# Exploring a minibinder, one mutant at a time

The target is the Activator of Hsp90 ATPase homologue 1/2-like C-terminal domain-containing protein from unclassified Elusimicrobiota.

Target sequence: MSMMHSPDIDIQVVIDRPVDKVFEAWIKPELLEQWLARKARVEPAPGGAYEMFWDIENPAINSTQGCRIADIVPNAELSFNWRGPEPYSSVMGCATRVFVRLEPRGASTLLRFVHTGWGAGQQWEEARLWMAETWRKAIENLKSFLESSEKMLDNLSMN

Starting binder sequence: KNYTPEELAQRAKNRKQLAEKEADLAELRRQYEASGGGGNAAHLQILIMHTELVVAYLKRELAQ

Co-folded model of the target and the binder:
Amino acid sequence: MSMMHSPDIDIQVVIDRPVDKVFEAWIKPELLEQWLARKARVEPAPGGAYEMFWDIENPAINSTQGCRIADIVPNAELSFNWRGPEPYSSVMGCATRVFVRLEPRGASTLLRFVHTGWGAGQQWEEARLWMAETWRKAIENLKSFLESSEKMLDNLSMN
Amino acid sequence: KNYTPEELAQRAKNRKQLAEKEADLAELRRQYEASGGGGNAAHLQILIMHTELVVAYLKRELAQ
Repeated sequence: MSMMHSPDIDIQVVIDRPVDKVFEAWIKPELLEQWLARKARVEPAPGGAYEMFWDIENPAINSTQGCRIADIVPNAELSFNWRGPEPYSSVMGCATRVFVRLEPRGASTLLRFVHTGWGAGQQWEEARLWMAETWRKAIENLKSFLESSEKMLDNLSMN
Repeated sequence: KNYTPEELAQRAKNRKQLAEKEADLAELRRQYEASGGGGNAAHLQILIMHTELVVAYLKRELAQ
């Protein structure tokens, strides 16, 4: 049965890194802080924290504080709640859900990203459109970060 | 316009936050321009998008 909701945000990208390296980038705070947020707090287990901060001193206005992991399957699946900054935080709460799925493609990874749970109405649609643009840029940043850091990490292994 | 004391206090807080966020935004934009589109430019763009949204929000709150 069709529900009254806005379309999902749905992004697919191939990243030229193996699944374990792509998965680490979604769960290790030190990596998340390179491509997604200023600061991250992650407890990588079901019900654990999944919190990104763009405003560290005033997280109420610009963070995902309070969001949690729903499911986690190492190197394959991660899902968590999400919220945006104000004014969208007031509309969204933690009601939306992100699903990240990783499929190996030889030495590369197919990343499938879905952000769902968008309500109806103008405020929800504005939040969804802003979030879709933000996620598109963030996932392109993730790809660039991971593909560049392979060379950097290889060089650092001799020190 | 006539504001209550509580509204005046909230407006003062919003003005202070707005000034801070505008300074943050200006610094992020300088860093983005200095990057020349390389290095961490994509990460800076994400930070700029977040900060622009908060600035716009605070301006709308103060325009009421």

Every structure and binding outcome here is a computed prediction, with no laboratory measurement behind it.

## 1. Tyr57 to Val

The starting binder is the first working design, the reference for comparison. Its Tyr57, on the second helix, rests against the target's loop residues Ile61, Glu86 and Pro87. Does valine do anything to predicted binding?

Yes, it weakens it. Valine keeps Ile61 and Glu86 but loses Pro87, probably because it cannot cover as much of the loop as the ring does.

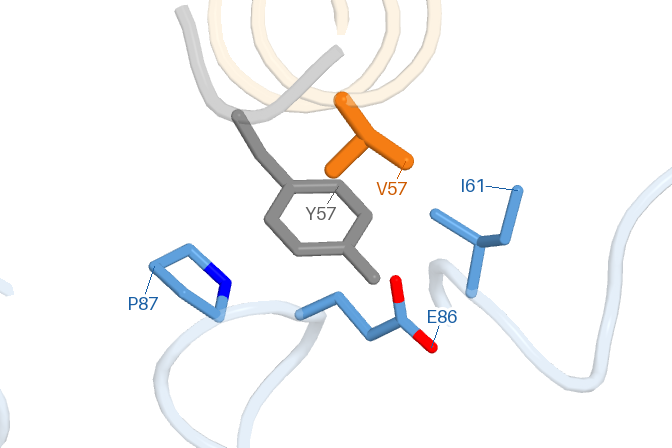
Tyr57 to Val, with the old side chain gray, the new one orange and target Ile61, Glu86 and Pro87 blue. Only one of the repeated predictions is pictured each time, with dashes for its possible hydrogen bonds; the text goes by what most predictions agree on, which may be fewer bonds.

## 2. Leu28 to Lys, His50 to Leu and Leu53 to Ala

Leu28, on the binder's first helix, grazes target Arg38. On the second, His50 touches target Trp54, Pro85 and Trp130 and hydrogen-bonds to Asn62, while Leu53 meets Pro85, Pro87, Tyr88 and Trp130. Is modelled binding worse or better?

Worse. Leu50 cannot make the hydrogen bond, Ala53 keeps only Trp130, and Lys28 merely brushes target Asp55. The binder shifts, plausibly because its central hold loosens.

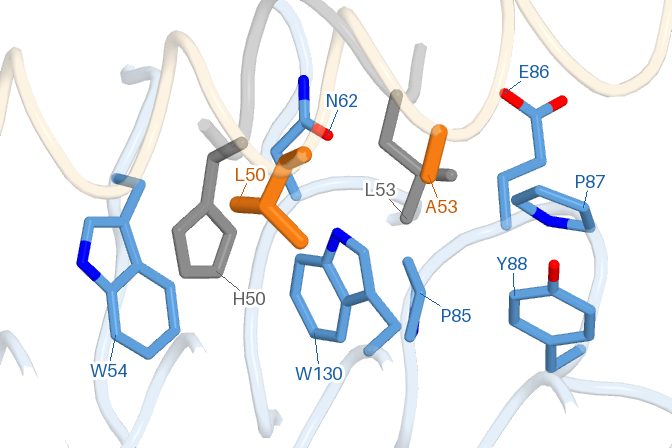
His50 to Leu and Leu53 to Ala, with target Trp54, Asn62, Pro85, Tyr88 and Trp130.

## 3. Val54 to Arg, Tyr57 to Lys and Leu58 to Trp

All three binder residues touch target Ile61; Val54 also meets Asn62, and Tyr57 meets Glu86 and Pro87. Do these replacements impair predicted binding?

Yes, severely. Arg54 hydrogen-bonds to Asn62 and Lys57 forms a salt bridge with Glu86, but Lys57 loses Ile61 and Pro87, and Trp58 finds no lasting contact. The new polar links apparently cannot repay the lost nonpolar packing.

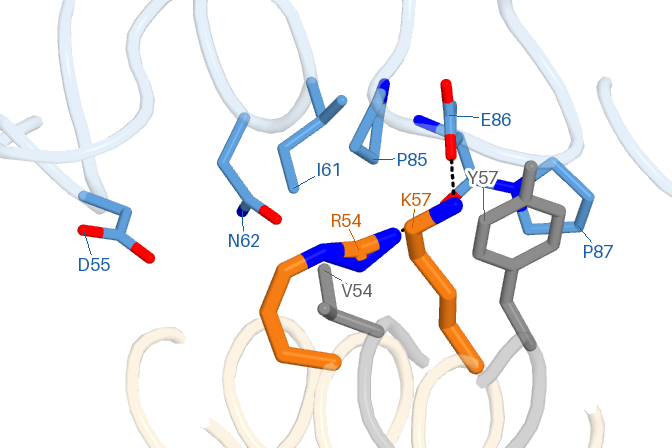
Val54 to Arg and Tyr57 to Lys, with target Ile61, Asn62, Glu86 and Pro87.

## 4. Thr51 to Val

Thr51, on the binder's second helix, makes no lasting target contact. Is the valine mutant expected to be a better binder than the working design?

Yes, it is predicted to be better, and it becomes the working design. Valine only skims target Arg38, while the binder's neighbouring His50 gains a hydrogen bond to target Trp54. Exchanging a hydroxyl for a methyl may help seat that neighbour.

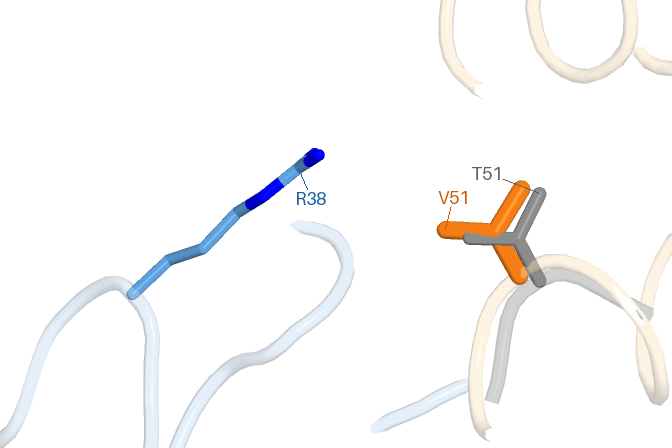
Thr51 to Val, with target Arg38.

## 5. Met49 to Trp, His50 to Ser and Leu53 to Val

The binder's Met49 lies along a target helix at Glu133, Thr134 and Lys137. His50 hydrogen-bonds to target Trp54 and Asn62, and Leu53 covers the patch around Tyr88 and Trp130. Is it true that this mutant would impair recognition?

True, predicted recognition is far poorer, and no reliable binding arrangement emerges. Enlarging one central side chain while shrinking two may spoil the fit, though their effects cannot be separated.

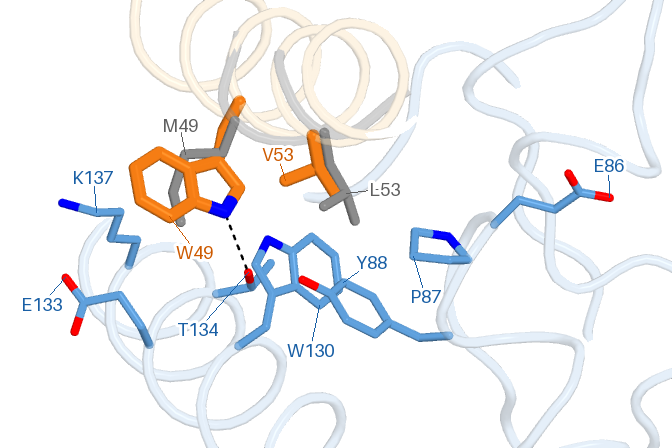
Met49 to Trp and Leu53 to Val, with target Tyr88, Trp130, Glu133, Thr134 and Lys137.

## 6. Ala42 to Glu, Leu47 to Asp and Tyr57 to Glu

Along the binder's second helix, Ala42 touches target Asn141, Leu47 meets Arg38, and Tyr57 lies over Ile61, Glu86 and Pro87. Do these replacements change predicted binding at all?

Yes, they weaken it greatly, and the binder cannot be placed with any certainty. Adding acids to a packed surface may be costly, especially near target Glu86.

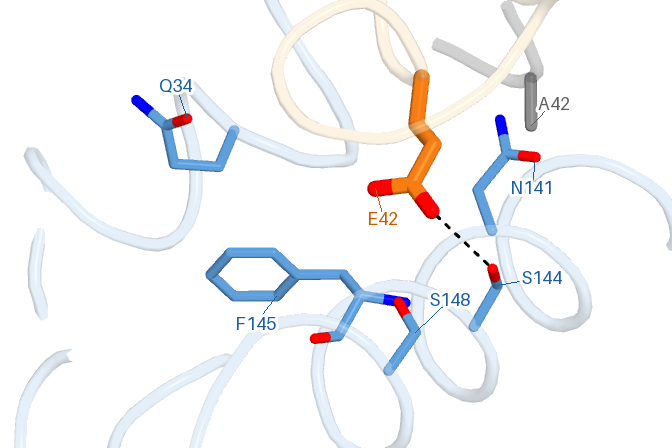
Ala42 to Glu, with target Gln34, Asn141, Ser144 and Phe145.

## 7. His50 to Tyr

The binder's His50 sits between target Trp54 and Trp130, hydrogen-bonding to Trp54 and Asn62. Is computed binding worse or better with tyrosine?

Better, so the replacement is carried forward. Tyr50 contacts both tryptophans, Asn62, Pro85 and Thr134, with a backbone hydrogen bond to Asn62. The larger ring probably fills this aromatic pocket more completely.

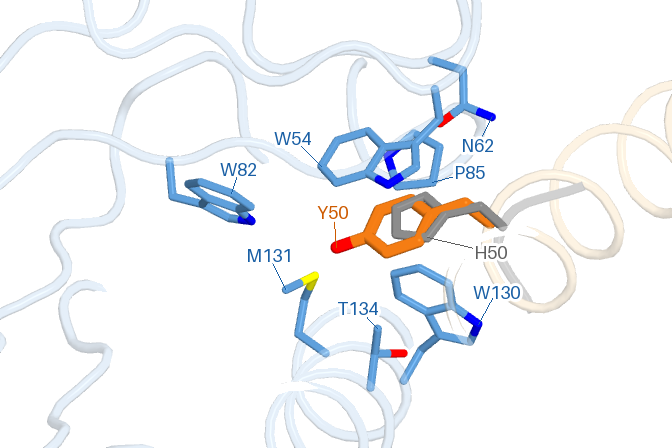
His50 to Tyr, with target Trp54, Asn62, Pro85, Trp130 and Thr134.

## 8. Lys21 to Glu, Leu53 to Ile and Val54 to Leu

Lys21, on the binder's first helix, forms a salt bridge with target Asp55. Leu53 touches target Pro85, Pro87, Tyr88 and Trp130, and Val54 touches Ile61 and Asn62. Does this mutant impair modelled binding?

Yes, heavily. Glu21 puts a negative charge near Asp55, Ile53 loses Pro87, and Leu54 loses Asn62. Repulsion is a plausible cause, but it is not tested alone.

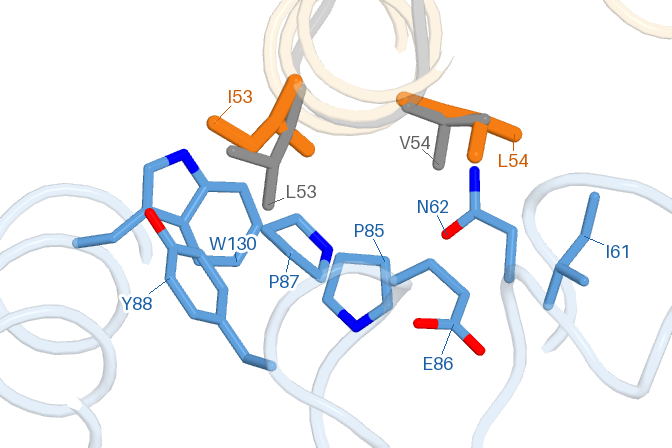
Leu53 to Ile and Val54 to Leu, with target Ile61, Asn62, Pro85, Pro87 and Trp130.

## 9. Ala42 to Lys

The binder's Ala42 rests against Asn141 on a target helix. Does lysine make a better binder than the working design?

No, they are predicted to be on par, and alanine stays. Lysine keeps the same contact, which suggests room for a longer side chain but little to gain from it.

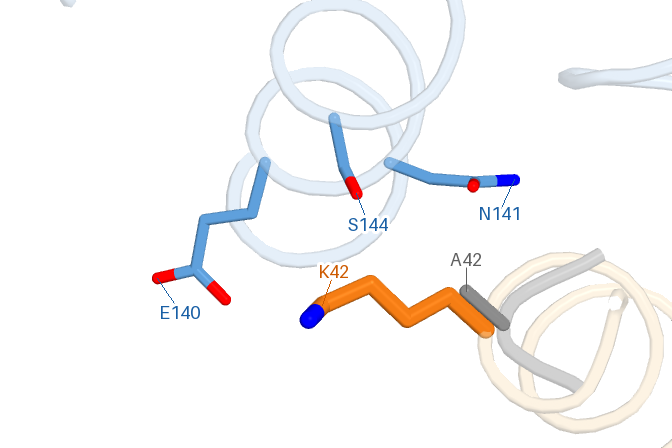
Ala42 to Lys, with target Glu140, Asn141 and Ser144.

## 10. Asp24 to Asn

In the working design, Asp24 on the first helix forms a salt bridge with Arg38 on a target strand. Is it true that asparagine would impair recognition?

True, predicted recognition suffers greatly. Asn24 holds no lasting contact, and the binder's His43 and Tyr50 lose hydrogen bonds to target Ala37 and Asn62, respectively. Since the two side chains are similar in size, the missing charge is the likely cause.

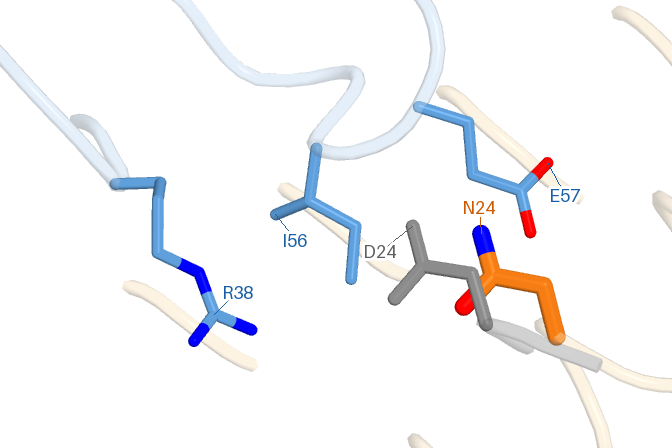
Asp24 to Asn, with target Arg38, Ile56 and Glu57.

## 11. Tyr50 to Met

The binder's Tyr50 occupies the pocket lined by target Trp54, Asn62, Pro85, Trp130 and Thr134. Does methionine do anything to predicted binding?

Yes, it weakens it sharply. Methionine still reaches the tryptophans and Pro85 but loses Thr134 and Asn62, including the hydrogen bond. A flexible hydrophobic chain seems a poor substitute for a broad ring with a polar tip.

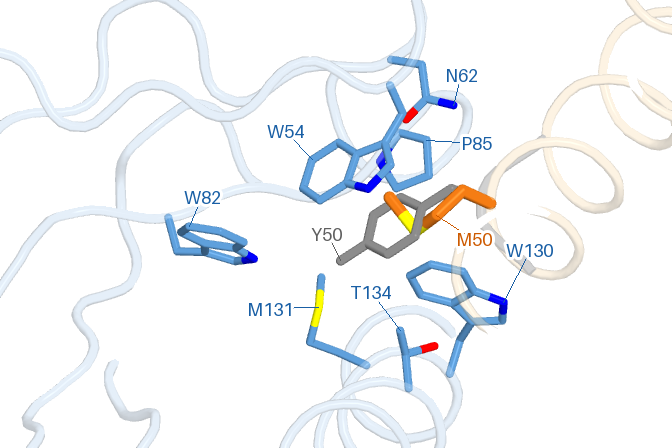
Tyr50 to Met, with target Trp54, Asn62, Pro85, Trp130 and Thr134.

## 12. Leu28 to Met, Leu53 to Met and Tyr57 to Arg

The binder's Leu28 brushes target Arg38, Leu53 covers Pro85, Pro87, Tyr88 and Trp130, and Tyr57 meets Glu86 and Pro87. Is modelled binding worse or better?

Much worse. Met28 has no lasting contact, Met53 loses Pro85, and Arg57 trades Glu86 for a salt bridge with target Glu126. The binder shifts and its Lys21 and Asp24 lose their salt bridges, which probably outweighs the new one.

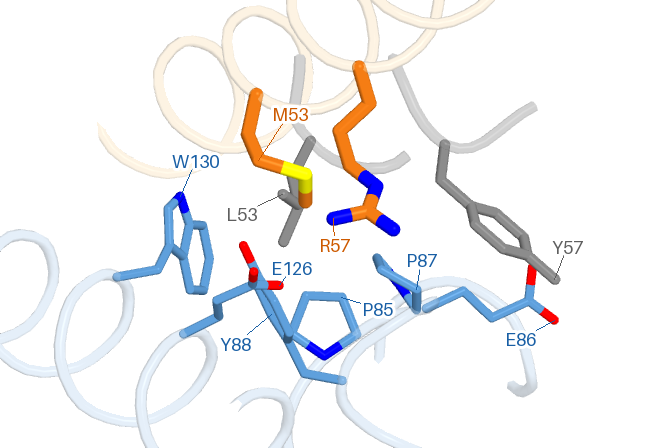
Leu53 to Met and Tyr57 to Arg, with target Pro85, Pro87, Glu126 and Trp130.

## 13. Ile46 to Val

The binder's Ile46 leans on Lys137 and Ala138 of a target helix. Does valine impair binding?

No, predicted binding is left intact, and the working design keeps isoleucine. Valine touches the same residues, so the extra carbon appears to contribute little.

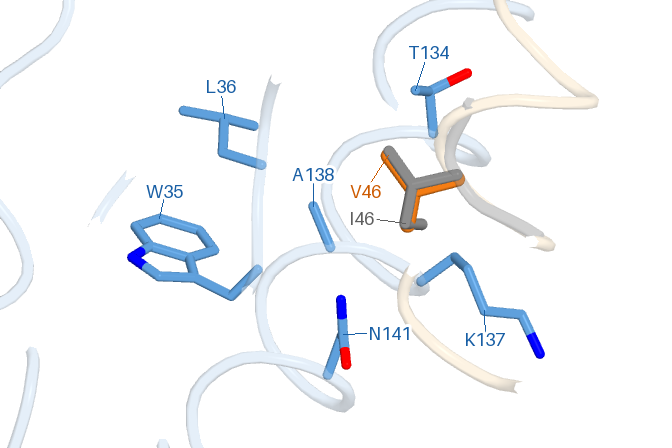
Ile46 to Val, with target Lys137, Ala138 and Asn141.

## 14. His43 to Asn

The binder's His43 hydrogen-bonds to the backbone of target Glu33 and Ala37 and touches Gln34, Trp35 and Leu36. Is the asparagine mutant the better binder?

No, the two are computed to be about equal, and histidine stays. Asparagine preserves these interactions and adds a bond between its backbone and that of Gln34. Its amide can apparently stand in for histidine's polar ring.

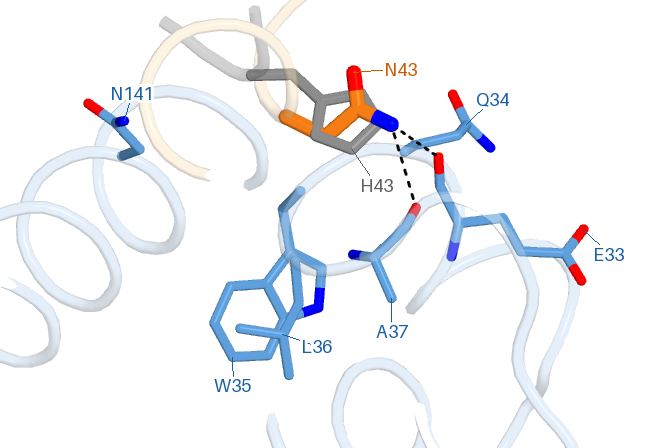
His43 to Asn, with target Glu33, Gln34, Trp35, Leu36 and Ala37.

## 15. Met49 to Gln

The binder's Met49 runs alongside target Glu133, Thr134 and Lys137. Is it true that glutamine would impair recognition?

Not true; predicted recognition holds steady, and methionine is retained. Glutamine hydrogen-bonds to Thr134 and Lys137, which seems to balance the packing it gives up on this polar surface.

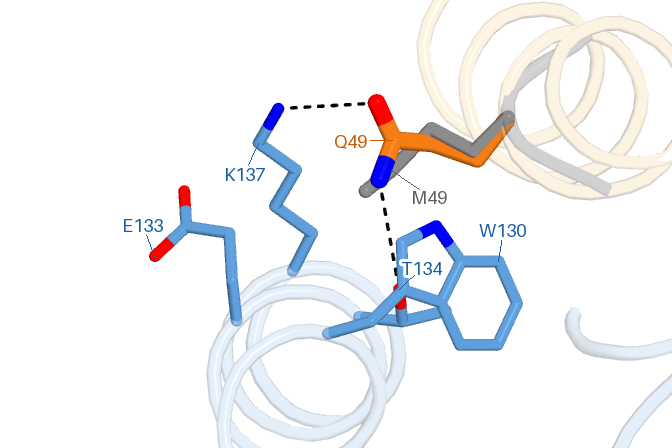
Met49 to Gln, with target Glu133, Thr134 and Lys137.

## 16. Lys21 to Asn, His43 to Tyr and Leu53 to Pro

The binder's Lys21 pairs with target Asp55, His43 bonds to the backbone of Glu33 and Ala37, and Leu53 covers Pro85, Pro87, Tyr88 and Trp130. Do these replacements affect predicted binding?

Yes, they strengthen it, and all three enter the working design. Tyr43 keeps the hydrogen bonds and lies against target Glu33, Gln34, Trp35 and Ala37. Pro53 retains all its partners but Pro87, Asn21 gives up the salt bridge, and the binder's Tyr50 gains a hydrogen bond to target Trp82. Proline usually strains a helix, but here it may let Tyr50 settle differently. No single replacement can take the credit.

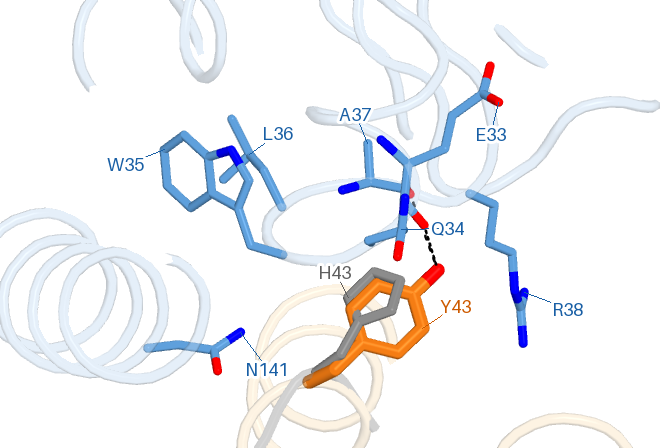
His43 to Tyr, with target Glu33, Gln34, Trp35 and Ala37.

## 17. Tyr43 to His, Tyr50 to Ile and Pro53 to His

The binder's Tyr43 holds the target backbone at Glu33 and Ala37, Tyr50 fills the tryptophan pocket, and Pro53 meets Pro85, Tyr88 and Trp130. Is computed binding worse or better?

Far worse. The binder docks differently, with His43 by target Pro87, Tyr88 and Trp130, Ile50 by Lys137 and Ala138, and His53 grazing the Glu33 region. Histidine works at position 43 in earlier designs, so the other replacements are likelier causes.

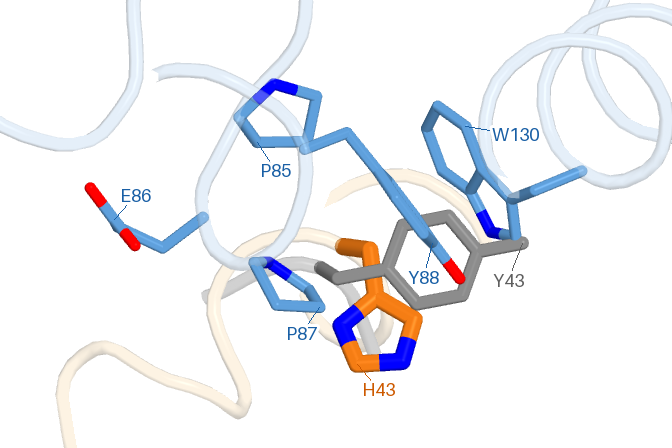
Tyr43 to His, with the old binder overlaid on the new pose beside target Pro87, Tyr88 and Trp130.

## 18. Val54 to Pro

The binder's Val54 now touches only target Asn62. Does proline impair binding?

No, predicted binding is about the same, and valine stays. Proline contacts target Ile61 and Pro85 instead, apparently an even trade between compact nonpolar side chains.

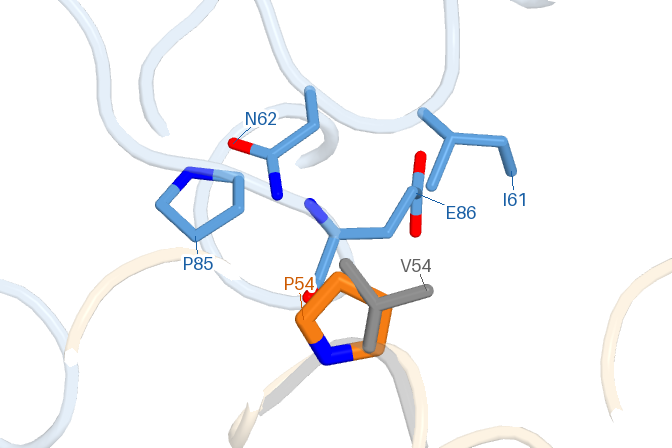
Val54 to Pro, with target Ile61, Asn62 and Pro85.

## 19. Leu28 to Phe, Tyr43 to Phe and Leu47 to Phe

The binder's Leu28 grazes target Arg38, Tyr43 bonds to the backbone of Glu33 and Ala37, and Leu47 touches Ala37 and Arg38. Is this mutant a better binder than the working design?

No, it is predicted to be poorer and is set aside. Phe28 and Phe47 both meet Arg38, and Phe47 reaches target Trp54, but Phe43 keeps only Gln34. Losing the hydroxyl and its hydrogen bonds is a likely, though not isolated, cause.

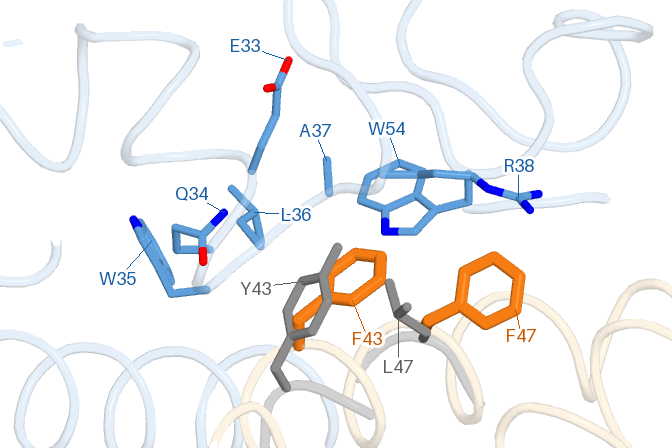
Tyr43 to Phe and Leu47 to Phe, with target Glu33, Gln34, Ala37, Arg38 and Trp54.

## What does this target want from a binder?

The best design is mutant 16, which carries Asn21, Tyr43, Tyr50, Val51 and Pro53. It is predicted to bind far better than the starting binder, with a confidently modelled interface.

Final binder sequence: KNYTPEELAQRAKNRKQLAENEADLAELRRQYEASGGGGNAAYLQILIMYVEPVVAYLKRELAQ

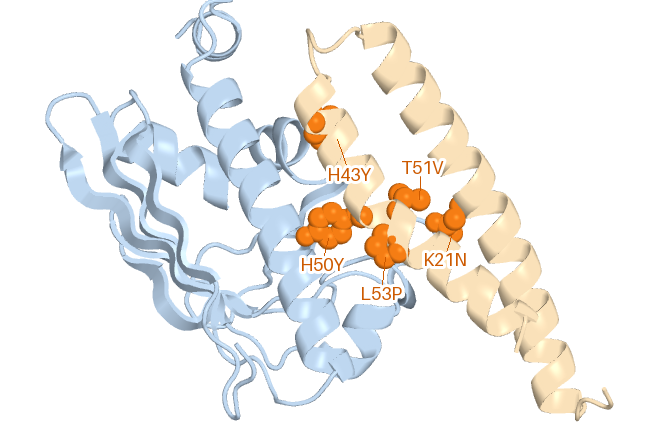
The final complex, with the target pale blue, the binder pale orange and side chains that differ from the start as orange spheres.

The predictions favor a second helix that carries most of the interface, anchored by tyrosine at binder position 50, between target Trp54 and Trp130. They also favor a negative charge at binder position 24, facing target Arg38, and a side chain at 43 that can hydrogen-bond to the target backbone at Glu33 and Ala37, as tyrosine, histidine and asparagine do.

Around these anchors, the favored binder has valine at 51, leucine at 47, proline or leucine at 53 against target Pro85, Tyr88 and Trp130, and tyrosine at 57 over target Glu86 and Pro87. Binder positions 42, 46, 49 and 54 each tolerate an alternative without predicted gain.

The predictions argue against neutralizing the binder's Asp24 or removing the rings of its Tyr50 and Tyr57. Less certainly, because these replacements appear only in combinations, they disfavor an acid near target Asp55, several acids along the binding helix, and gaining salt bridges at the expense of nonpolar packing.